# Fitting a Nanobody to a Cupin Surface

The target, a cupin, poses a problem of mixed chemistry. Its site lies mostly on β-strands, where hydrophobic side chains sit among charged ones, and it takes in several polar loop residues. A binder must cover the greasy surface without stripping polar groups of water and leaving them unpaired.

Target sequence: MAEVSSGKPYLEMVLHDGSRIRTFDPKVDDAELVWHRDEKTRRIIVMEGYGWELQMDNKKPIDLLEGHSYTINRMEYHRIIKGDSTLVLRIIEV

Starting nanobody: DVQLQESGGGLVQAGGSLRLSCAASGSTSGFYVLGWWRQAPGKEREFVARIYLGGLKSLADSVKGRFTISIDSAENTLALQMNRLKPEDTAVYYCFAKDLNSYWGQGTQVTVSS

Predicted structure:
């Protein structure tokens, strides 16, 4: 069994092109999906998922739709809100 | 230009085992999930097992405890170990991979005799 990093609500692998794949199990505890910010701007591509949302600081949640991309600017607080399926994101730091 | 090629299919008696393999070529660096589907004559193609990049696995209820999905990192191939095979497992088994597009192999026949 592959060891899952303690304290993180996802599994992550770095791809050959330097981007990352993050996989969220829909059984993840909602409390683990905490508000946070990142030092680098990220482009997020939804590879797979249903019912998940992205919420930026002081804004209404928006749907994370399969095949769509989203930009999260550096130092902006955000969180993921749990949906009904496995969520797979490809993340590119810019 | 992705190509998936299955191997390891064949005829086996009920209760026996088979191991399927799938080799991928072409632009494979973007795959986030690999898996197996199967199709019996006159039925729709059905999910068997998948493994996500990072190790999360999912198996159909009908094969849990009997089938194991894995990636052979040395050979860079997807494998399906099938134990305690039943006649109901008779089907063409397809290797599946996905980035934003879906890719399918040509399939390998598995026949389980009673």
């Amino acid at each position: 069994m592959a060891e899952v990093s303690s304290g993180k609500p996802y599994l992550e692998m770095v791809l050959h092109d330097g981007s990352r794949i993050r996989t969220f199990d829909p059984k993840v505890d909602d409390a683990e999906l905490v508000w946070h910010r990142d030092e680098k701007t990220r482009r997020i591509i939804v590879m797979e998922g249903y019912g998940w949302e992205l919420q930026m600081d002081n804004k209404k949640p928006i749907d994370l739709l399969e095949g769509h991309s989203y930009t999260i600017n550096r130092m902006e607080y955000h969180r993921i809100i749990k949906g009904d399926s496995t969520l797979v994101l490809r993340i590119i730091e810019v | 230009d992705v190509q998936l090629q299955e191997s390891g299919g064949g005829l086996v008696q009920a209760g026996g085992s088979l191991r399927l393999s799938c080799a991928a070529s072409g632009s494979t660096s973007g795959f986030y999930v690999l898996g197996w589907w199967r199709q019996a004559p006159g039925k729709e193609r059905e999910f068997v097992a998948r493994i996500y990049l990072g190790g999360l696995k999912s198996l159909a209820d009908s094969v849990k405890g009997r089938f194991t999905i894995s990636i052979d990192s040395a050979e860079n191939t997807l494998a399906l170990q099938m134990n305690r095979l039943k006649p109901e497992d008779t089907a063409v088994y397809y290797c599946f991979a996905k980035d934003l597009n879906s890719y399918w192999g040509q399939g390998t026949q598995v026949t389980v005799s009673s």

All structures and outcomes here come from computational predictions of the interface, not from measurements. Numbering is sequential along each chain and follows no antibody scheme.

At the start, the binder's Tyr32 in CDR1 and Tyr52 in CDR2 both hydrogen-bond to target Glu48. In CDR3, Leu100 rests on target Met47 and Lys98 forms a salt bridge with target Glu66. Each variant is built on, and compared with, the best design so far: the incumbent. All changes are in the binder.

## 1. Gly54→Met and Leu56→Arg

In CDR2, Gly54 grazes target Leu11 and Met13, while Leu56 rests on target Thr23. The variant is predicted to bind the target worse. It has no reliable pose, so contacts cannot explain the loss, and neither change can be singled out.

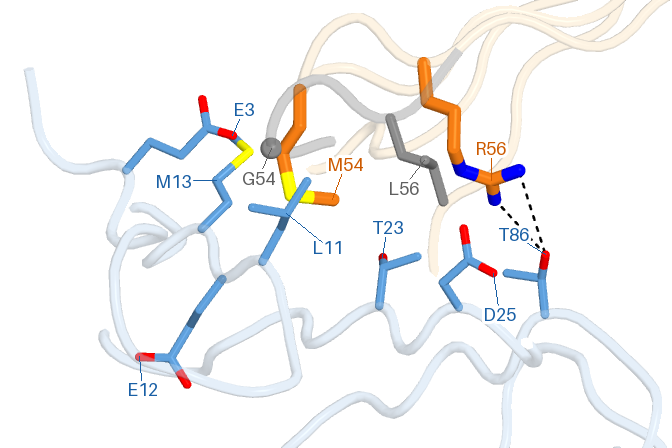
Leu56→Arg and Gly54→Met near target Leu11, Met13 and Thr23, with old side chains gray, new ones orange and target residues blue. Here and below, any dashes link polar atoms that lie close in one sampled model; the text counts only contacts that most of the models share.

## 2. Tyr52→Trp and Leu100→Met

Tyr52 lies against target Thr23, Thr86 and Val88 as it bonds to Glu48, and Leu100 covers target Met47. It would seem that these changes leave predicted affinity lower. The model cannot place this binder with confidence. Tryptophan's extra bulk and missing hydroxyl may contribute.

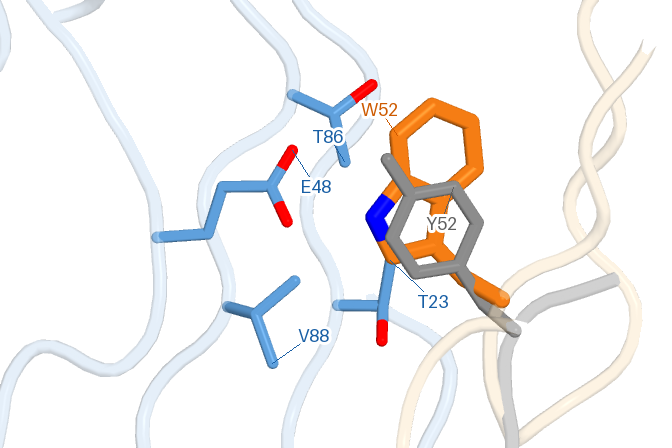
Tyr52→Trp beside target Thr23, Glu48, Thr86 and Val88.

## 3. Tyr52→His and Asp99→Tyr

Tyr52, a partner of target Glu48, now changes together with CDR3's Asp99, which only brushes target Met47. Computed affinity for the target: worsened. No dependable pose emerges. Histidine may be too small for the tyrosine's place, though the new Tyr99 could also be responsible.

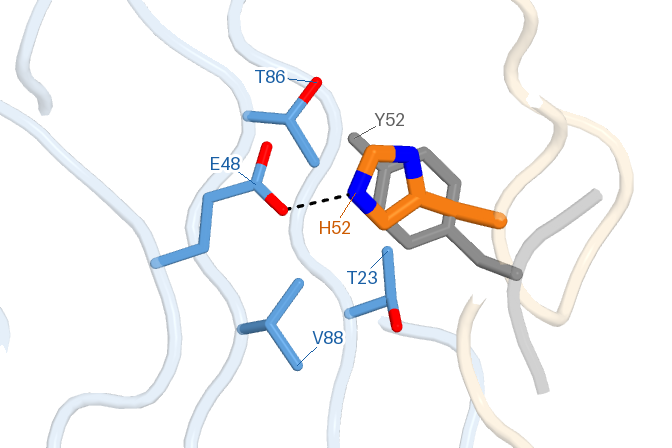
Tyr52→His amid target Thr23, Glu48, Thr86 and Val88.

## 4. Gly30→Asp and Phe31→Ile

Neither of these CDR1 residues has a lasting contact with the target. Following the changes, predicted binding is enhanced, and this variant becomes the incumbent.

The binder shifts. Asp30 settles against target Leu15 and His16, hydrogen-bonding to the histidine's backbone and side chain, while Ile31 merely skims target Met13. Binder Ser29 also bonds to His16, binder Arg50 forms a salt bridge with target Glu48, and binder Leu100 reaches target Leu15. In exchange, Tyr32 gives up target Met47 and its bond to Glu48. A new polar anchor at His16 plausibly outweighs those losses, although the two changes arrive together.

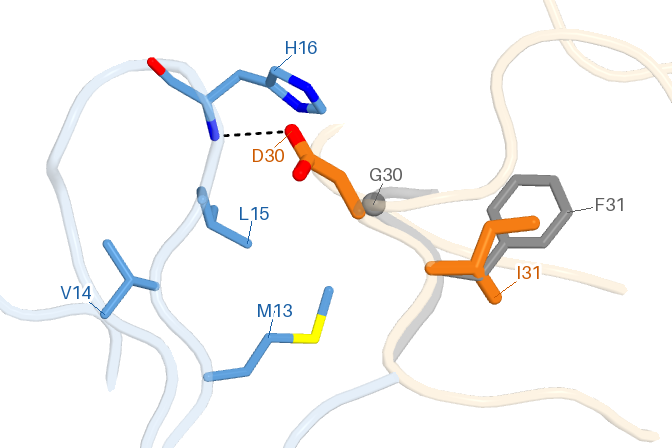
Gly30→Asp and Phe31→Ile near target Met13, Leu15 and His16, with the old binder laid onto the new pose.

## 5. Ser29→Ile and Tyr52→His

Ser29 hydrogen-bonds to target His16, while Tyr52 bonds to target Glu48 and touches Thr23, Thr86 and Val88. Adding these changes is expected to make binding weaker. His52 keeps Glu48 and Thr23 but loses Thr86 and Val88. Ile29, lacking a hydroxyl, trades the His16 bond for faint contact with target Met1 and Met13. Either loss could matter.

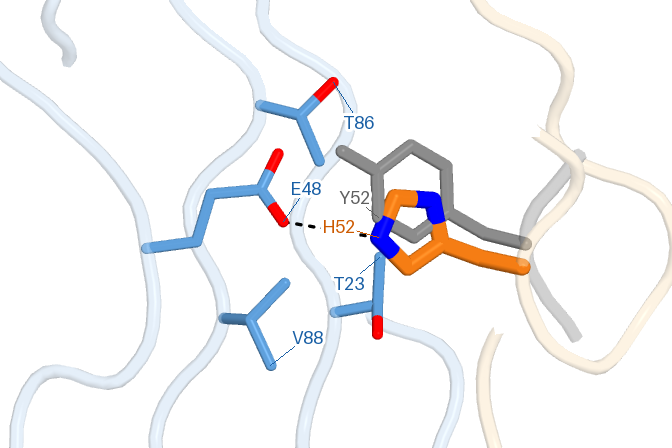
Tyr52→His with target Thr23, Glu48, Thr86 and Val88.

## 6. Ile31→Val and Tyr52→Lys

Ile31 skims target Met13, and Tyr52 spans the target from Thr23 to Glu48 and Val88. The prediction flags a large affinity loss, and the pose is uncertain. Lysine could in principle pair with glutamate, but a flexible charged chain probably replaces a flat ring poorly.

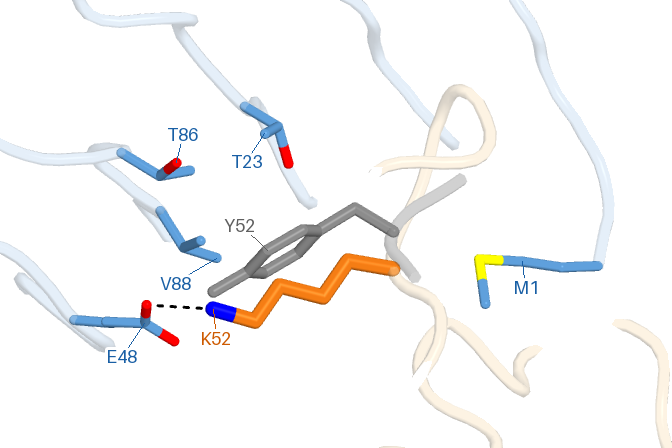
Tyr52→Lys near target Thr23, Glu48, Thr86 and Val88.

## 7. Asp30→Asn and Gly54→Glu

Asp30 holds target Leu15 and His16, while Gly54 lightly touches target Val4 and Leu11. This variant is predicted to bind far worse, with no trustworthy pose. Asparagine keeps aspartate's shape but loses its charge, and glutamate brings bulk and charge toward hydrophobic residues. Either may be costly.

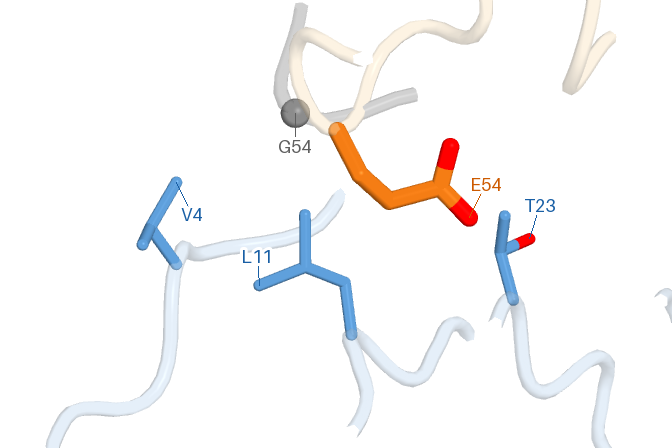
Gly54→Glu near target Val4, Leu11 and Thr23, with the variant laid onto the earlier pose.

## 8. Tyr32→Ser

Tyr32 lies across target Ile21 and Val88. It would seem that serine leaves computed affinity far lower. The binder no longer finds a convincing position. This lone change isolates the tyrosine, and the likely lesson is that its ring covers a hydrophobic patch that serine cannot reach.

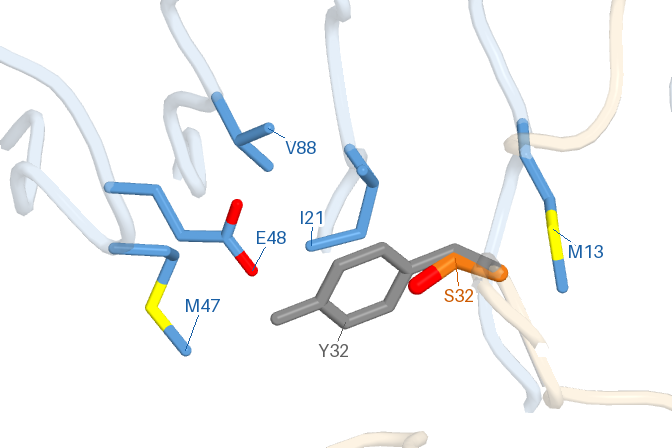
Tyr32→Ser near target Ile21, Glu48 and Val88, with the variant laid onto the earlier pose.

## 9. Asp30→Ser

Asp30 sits against target Leu15 and hydrogen-bonds to His16. Predicted affinity with serine: worsened. Ser30 makes no stable contact, and the binder shifts. Tyr32 regains target Met47 and Glu48, but Ser29 releases target His16, and Leu100 leaves target Leu15 and Arg90. Since Ile31 is still present, this partial return to the starting contacts suggests that Asp30 holds the newer pose.

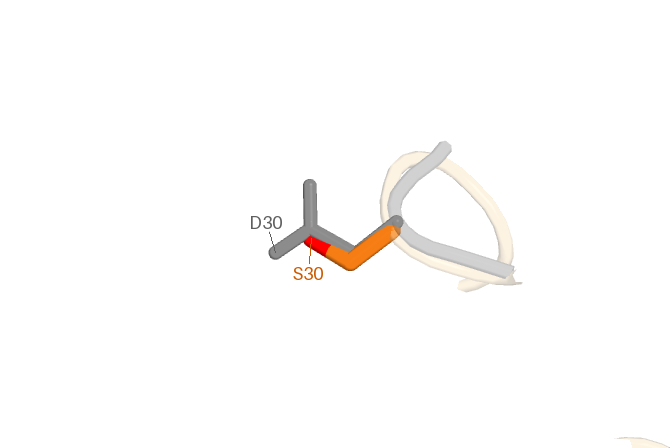
Asp30→Ser, with the old binder laid onto the new pose and no target residue close enough to draw.

## 10. Leu53→Thr and Leu56→Asn

In CDR2, Leu53 contacts target Met13, and Leu56 now lies on target Asp25 and Thr86. Following these changes, modelled binding is about the same, so the incumbent stays. Thr53 touches target Leu11 as well as Met13, whereas Asn56 hardly reaches Asp25 and Thr86. A gain may offset a loss, or neither leucine may contribute much.

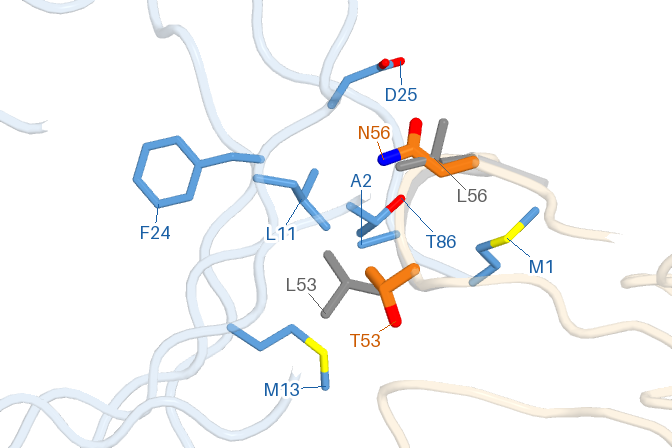
Leu53→Thr and Leu56→Asn near target Leu11, Met13, Asp25 and Thr86.

## 11. Leu56→Val

Leu56 spans target Asp25 and Thr86. Putting valine here is expected to make binding weaker. Val56 retains only Asp25, which hints that reach matters. Asn56 also loses contact without a net penalty, but it has Thr53 as a possible compensation.

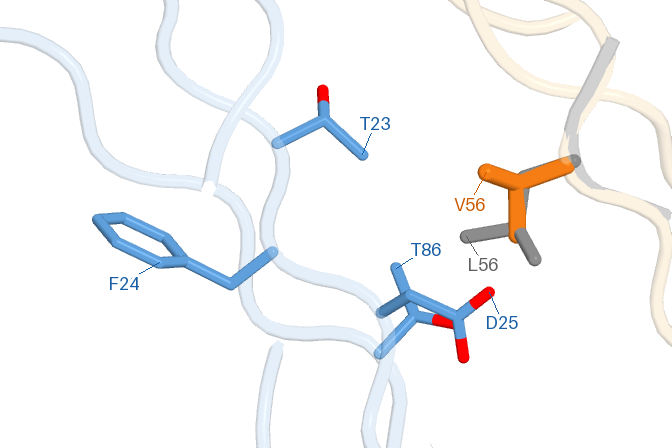
Leu56→Val beside target Asp25 and Thr86.

## 12. Asp30→Trp and Gly54→Trp

Asp30 bonds to target His16, and Gly54 sits at the edge of target Val4 and Leu11. The calculation flags a large loss of affinity and gives no reliable pose. Losing the carboxylate probably removes the His16 anchor, and the bulky indoles may also crowd the interface.

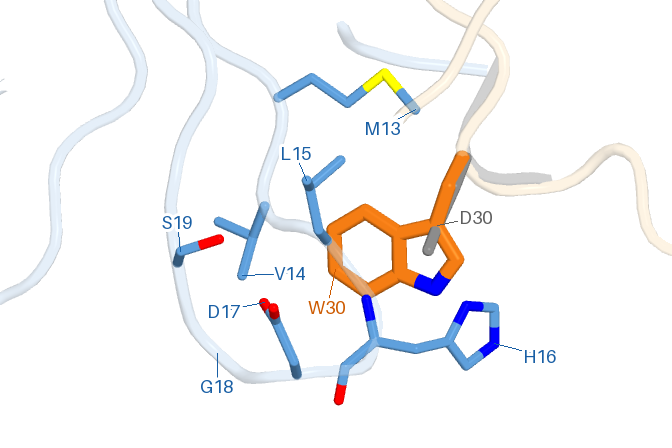
Asp30→Trp near target Leu15, His16 and Asp17, with the variant laid onto the earlier pose.

## 13. Asp30→Trp and Leu100→Val

Asp30 engages target Leu15 and His16, while Leu100 leans on target Leu15 and Arg90. The variant is predicted to bind worse. In a shifted pose, Trp30 meets target Leu15, Asp17 and Arg90, Val100 only grazes target Met47, and Tyr32 returns to target Met47 and Glu48. Neither Trp30 nor Ser29 bonds to His16, and the new packing apparently fails to make up for that.

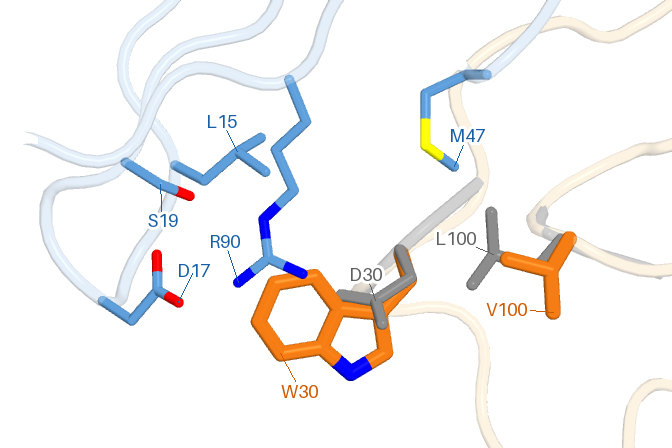
Asp30→Trp and Leu100→Val near target Leu15, Asp17, Met47 and Arg90, with the old binder laid onto the new pose.

## 14. Leu100→Phe

Leu100 fits against target Leu15 and Arg90. It would seem that phenylalanine leaves predicted affinity lower. Phe100 keeps the same partners, but binder Asp30 loses its hydrogen bond to the backbone of target His16. The larger ring may disturb the nearby anchor, so that a change in CDR3 is paid for in CDR1.

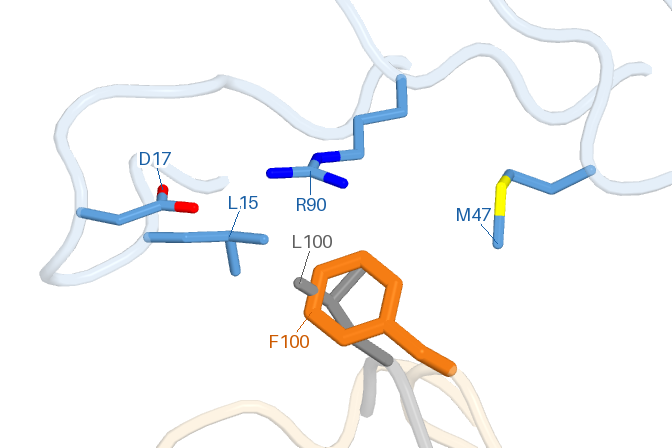
Leu100→Phe beside target Leu15 and Arg90.

## 15. Ser58→Glu

Ser58, in CDR2, has no persistent target contact. Computed affinity with glutamate: improved. This variant becomes the incumbent.

Glu58 hydrogen-bonds to target Thr86, probably because the longer side chain crosses a gap that serine cannot. Target Glu48 also changes partners, losing its salt bridge with binder Arg50 and regaining a hydrogen bond from Tyr32, so the benefit may not be wholly local.

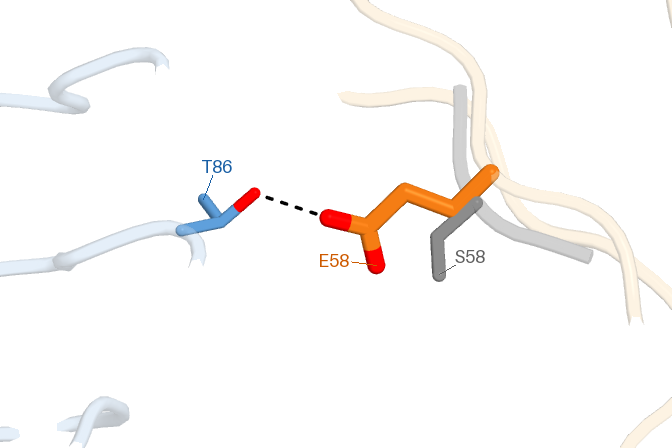
Ser58→Glu beside target Thr86.

## 16. Tyr32→Asn and Leu53→Met

Tyr32 covers target Ile21 and Val88 and bonds to Glu48, while Leu53 touches target Ala2 and Met13. Following these changes, predicted binding is greatly reduced, and the pose is unresolved. The result echoes Tyr32→Ser and suggests the missing ring as a cause, although Met53 may share the blame.

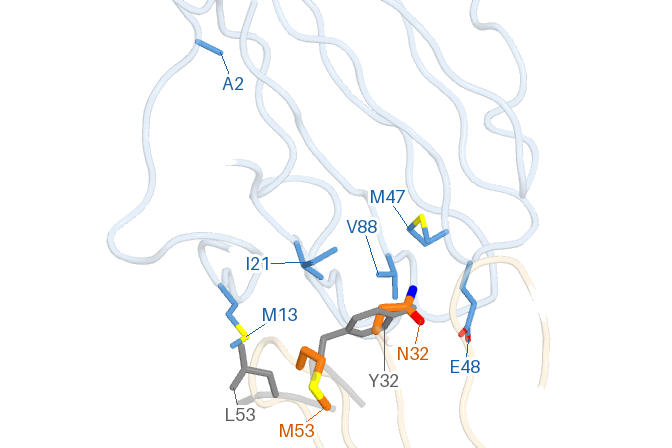
Tyr32→Asn and Leu53→Met near target Met13, Ile21, Glu48 and Val88.

## 17. Tyr32→Phe and Gly54→His

Tyr32 offers its ring to target Ile21 and Val88 and a hydrogen bond to Glu48, while Gly54 just reaches target Leu11. Adding these changes is expected to make binding far weaker.

Phe32 preserves the packing but cannot bond to Glu48. His54 meets target Leu11 and Glu12 and bonds to the latter's backbone, while Leu53 loses target Ala2. These contacts do not readily explain so large a drop. The missing hydroxyl could matter, as could the loss of glycine's backbone freedom.

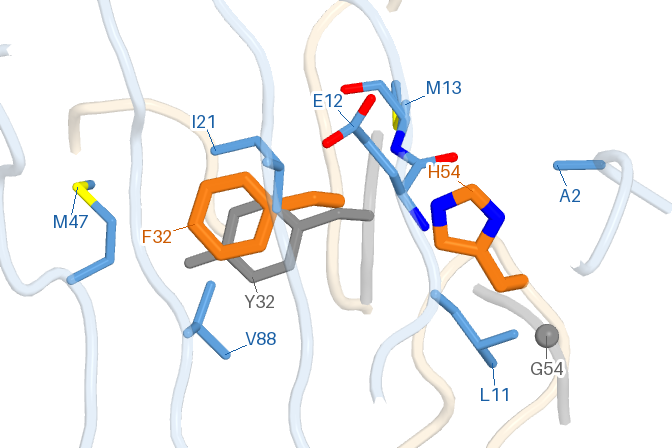
Tyr32→Phe and Gly54→His near target Leu11, Glu12, Ile21 and Val88.

## 18. Ser29→Thr and Asp30→Gly

In this incumbent, Ser29 only brushes target Met13, while Asp30 contacts target Leu15 and bonds to the His16 backbone. The prediction flags an affinity loss. Neither new residue holds the target steadily, and the binder shifts. Tyr32 moves from target Ile21 toward Met47, Leu53 leaves target Ala2, and Leu100 leaves target Leu15. Removing Asp30 again seems to release the pose.

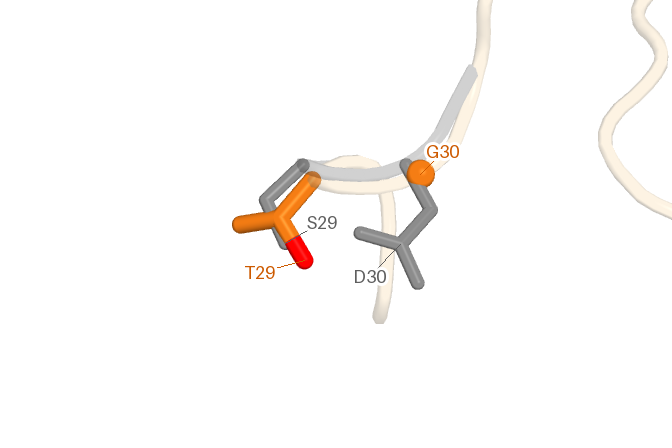
Asp30→Gly and Ser29→Thr, with the old binder laid onto the new pose and no target residue close enough to draw.

## 19. Leu53→Asn and Leu56→Arg

Leu53 lies against target Ala2 and Met13, and Leu56 against target Asp25 and Thr86. The variant is predicted to bind better and becomes the incumbent.

Arg56 keeps leucine's packing while adding a salt bridge to Asp25 and a hydrogen bond to Thr86. Asn53 retains Met13, and binder Tyr52 slips off target Val88. The charge pair is a plausible source of the gain, though it is not isolated. Arg56 also appears in the unfavorable first variant, alongside Met54 on the starting design, so its value may depend on context.

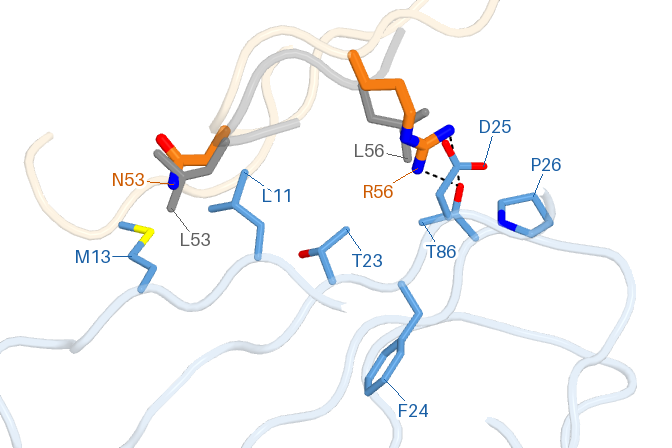
Leu56→Arg and Leu53→Asn near target Met13, Asp25 and Thr86.

## What this target wants

The best design carries Gly30→Asp, Phe31→Ile, Leu53→Asn, Leu56→Arg and Ser58→Glu. It is predicted to bind far better than the start, through a confidently modelled interface.

Final sequence: DVQLQESGGGLVQAGGSLRLSCAASGSTSDIYVLGWWRQAPGKEREFVARIYNGGRKELADSVKGRFTISIDSAENTLALQMNRLKPEDTAVYYCFAKDLNSYWGQGTQVTVSS

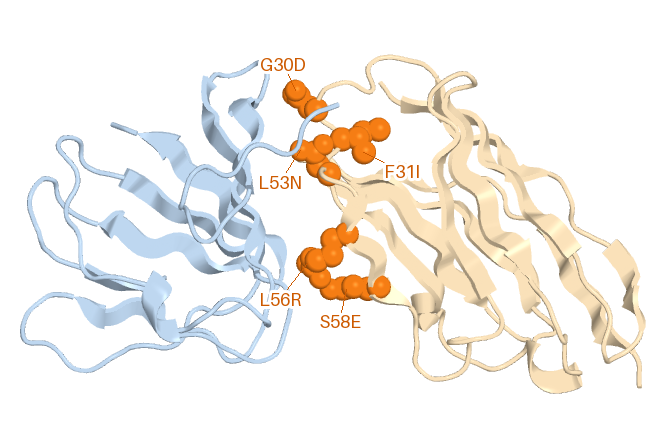
The final complex, with the target pale blue, the binder pale orange and side chains that differ from the start as orange spheres.

The predictions favor an aromatic center on the strands, with polar anchors on the loops. Binder Tyr32 covers target Ile21 and Val88, Tyr52 covers target Thr23 and Thr86, and both hydrogen-bond to target Glu48. In CDR1, the short carboxylate of Asp30 holds target His16, assisted by Ser29. In CDR2, long charged side chains suit the site: Arg56 pairs with target Asp25 and joins Glu58 in bonding to target Thr86. Position 100 favors leucine against target Leu15 and Arg90, while position 53 tolerates small polar residues beside target Met13.

The predictions disfavor replacing either tyrosine or Asp30, shortening position 56 to valine, or enlarging position 100 to phenylalanine. Every variant that replaces Gly54 also fares worse, though always alongside another change, so keeping that glycine is a precaution whose need remains unproven.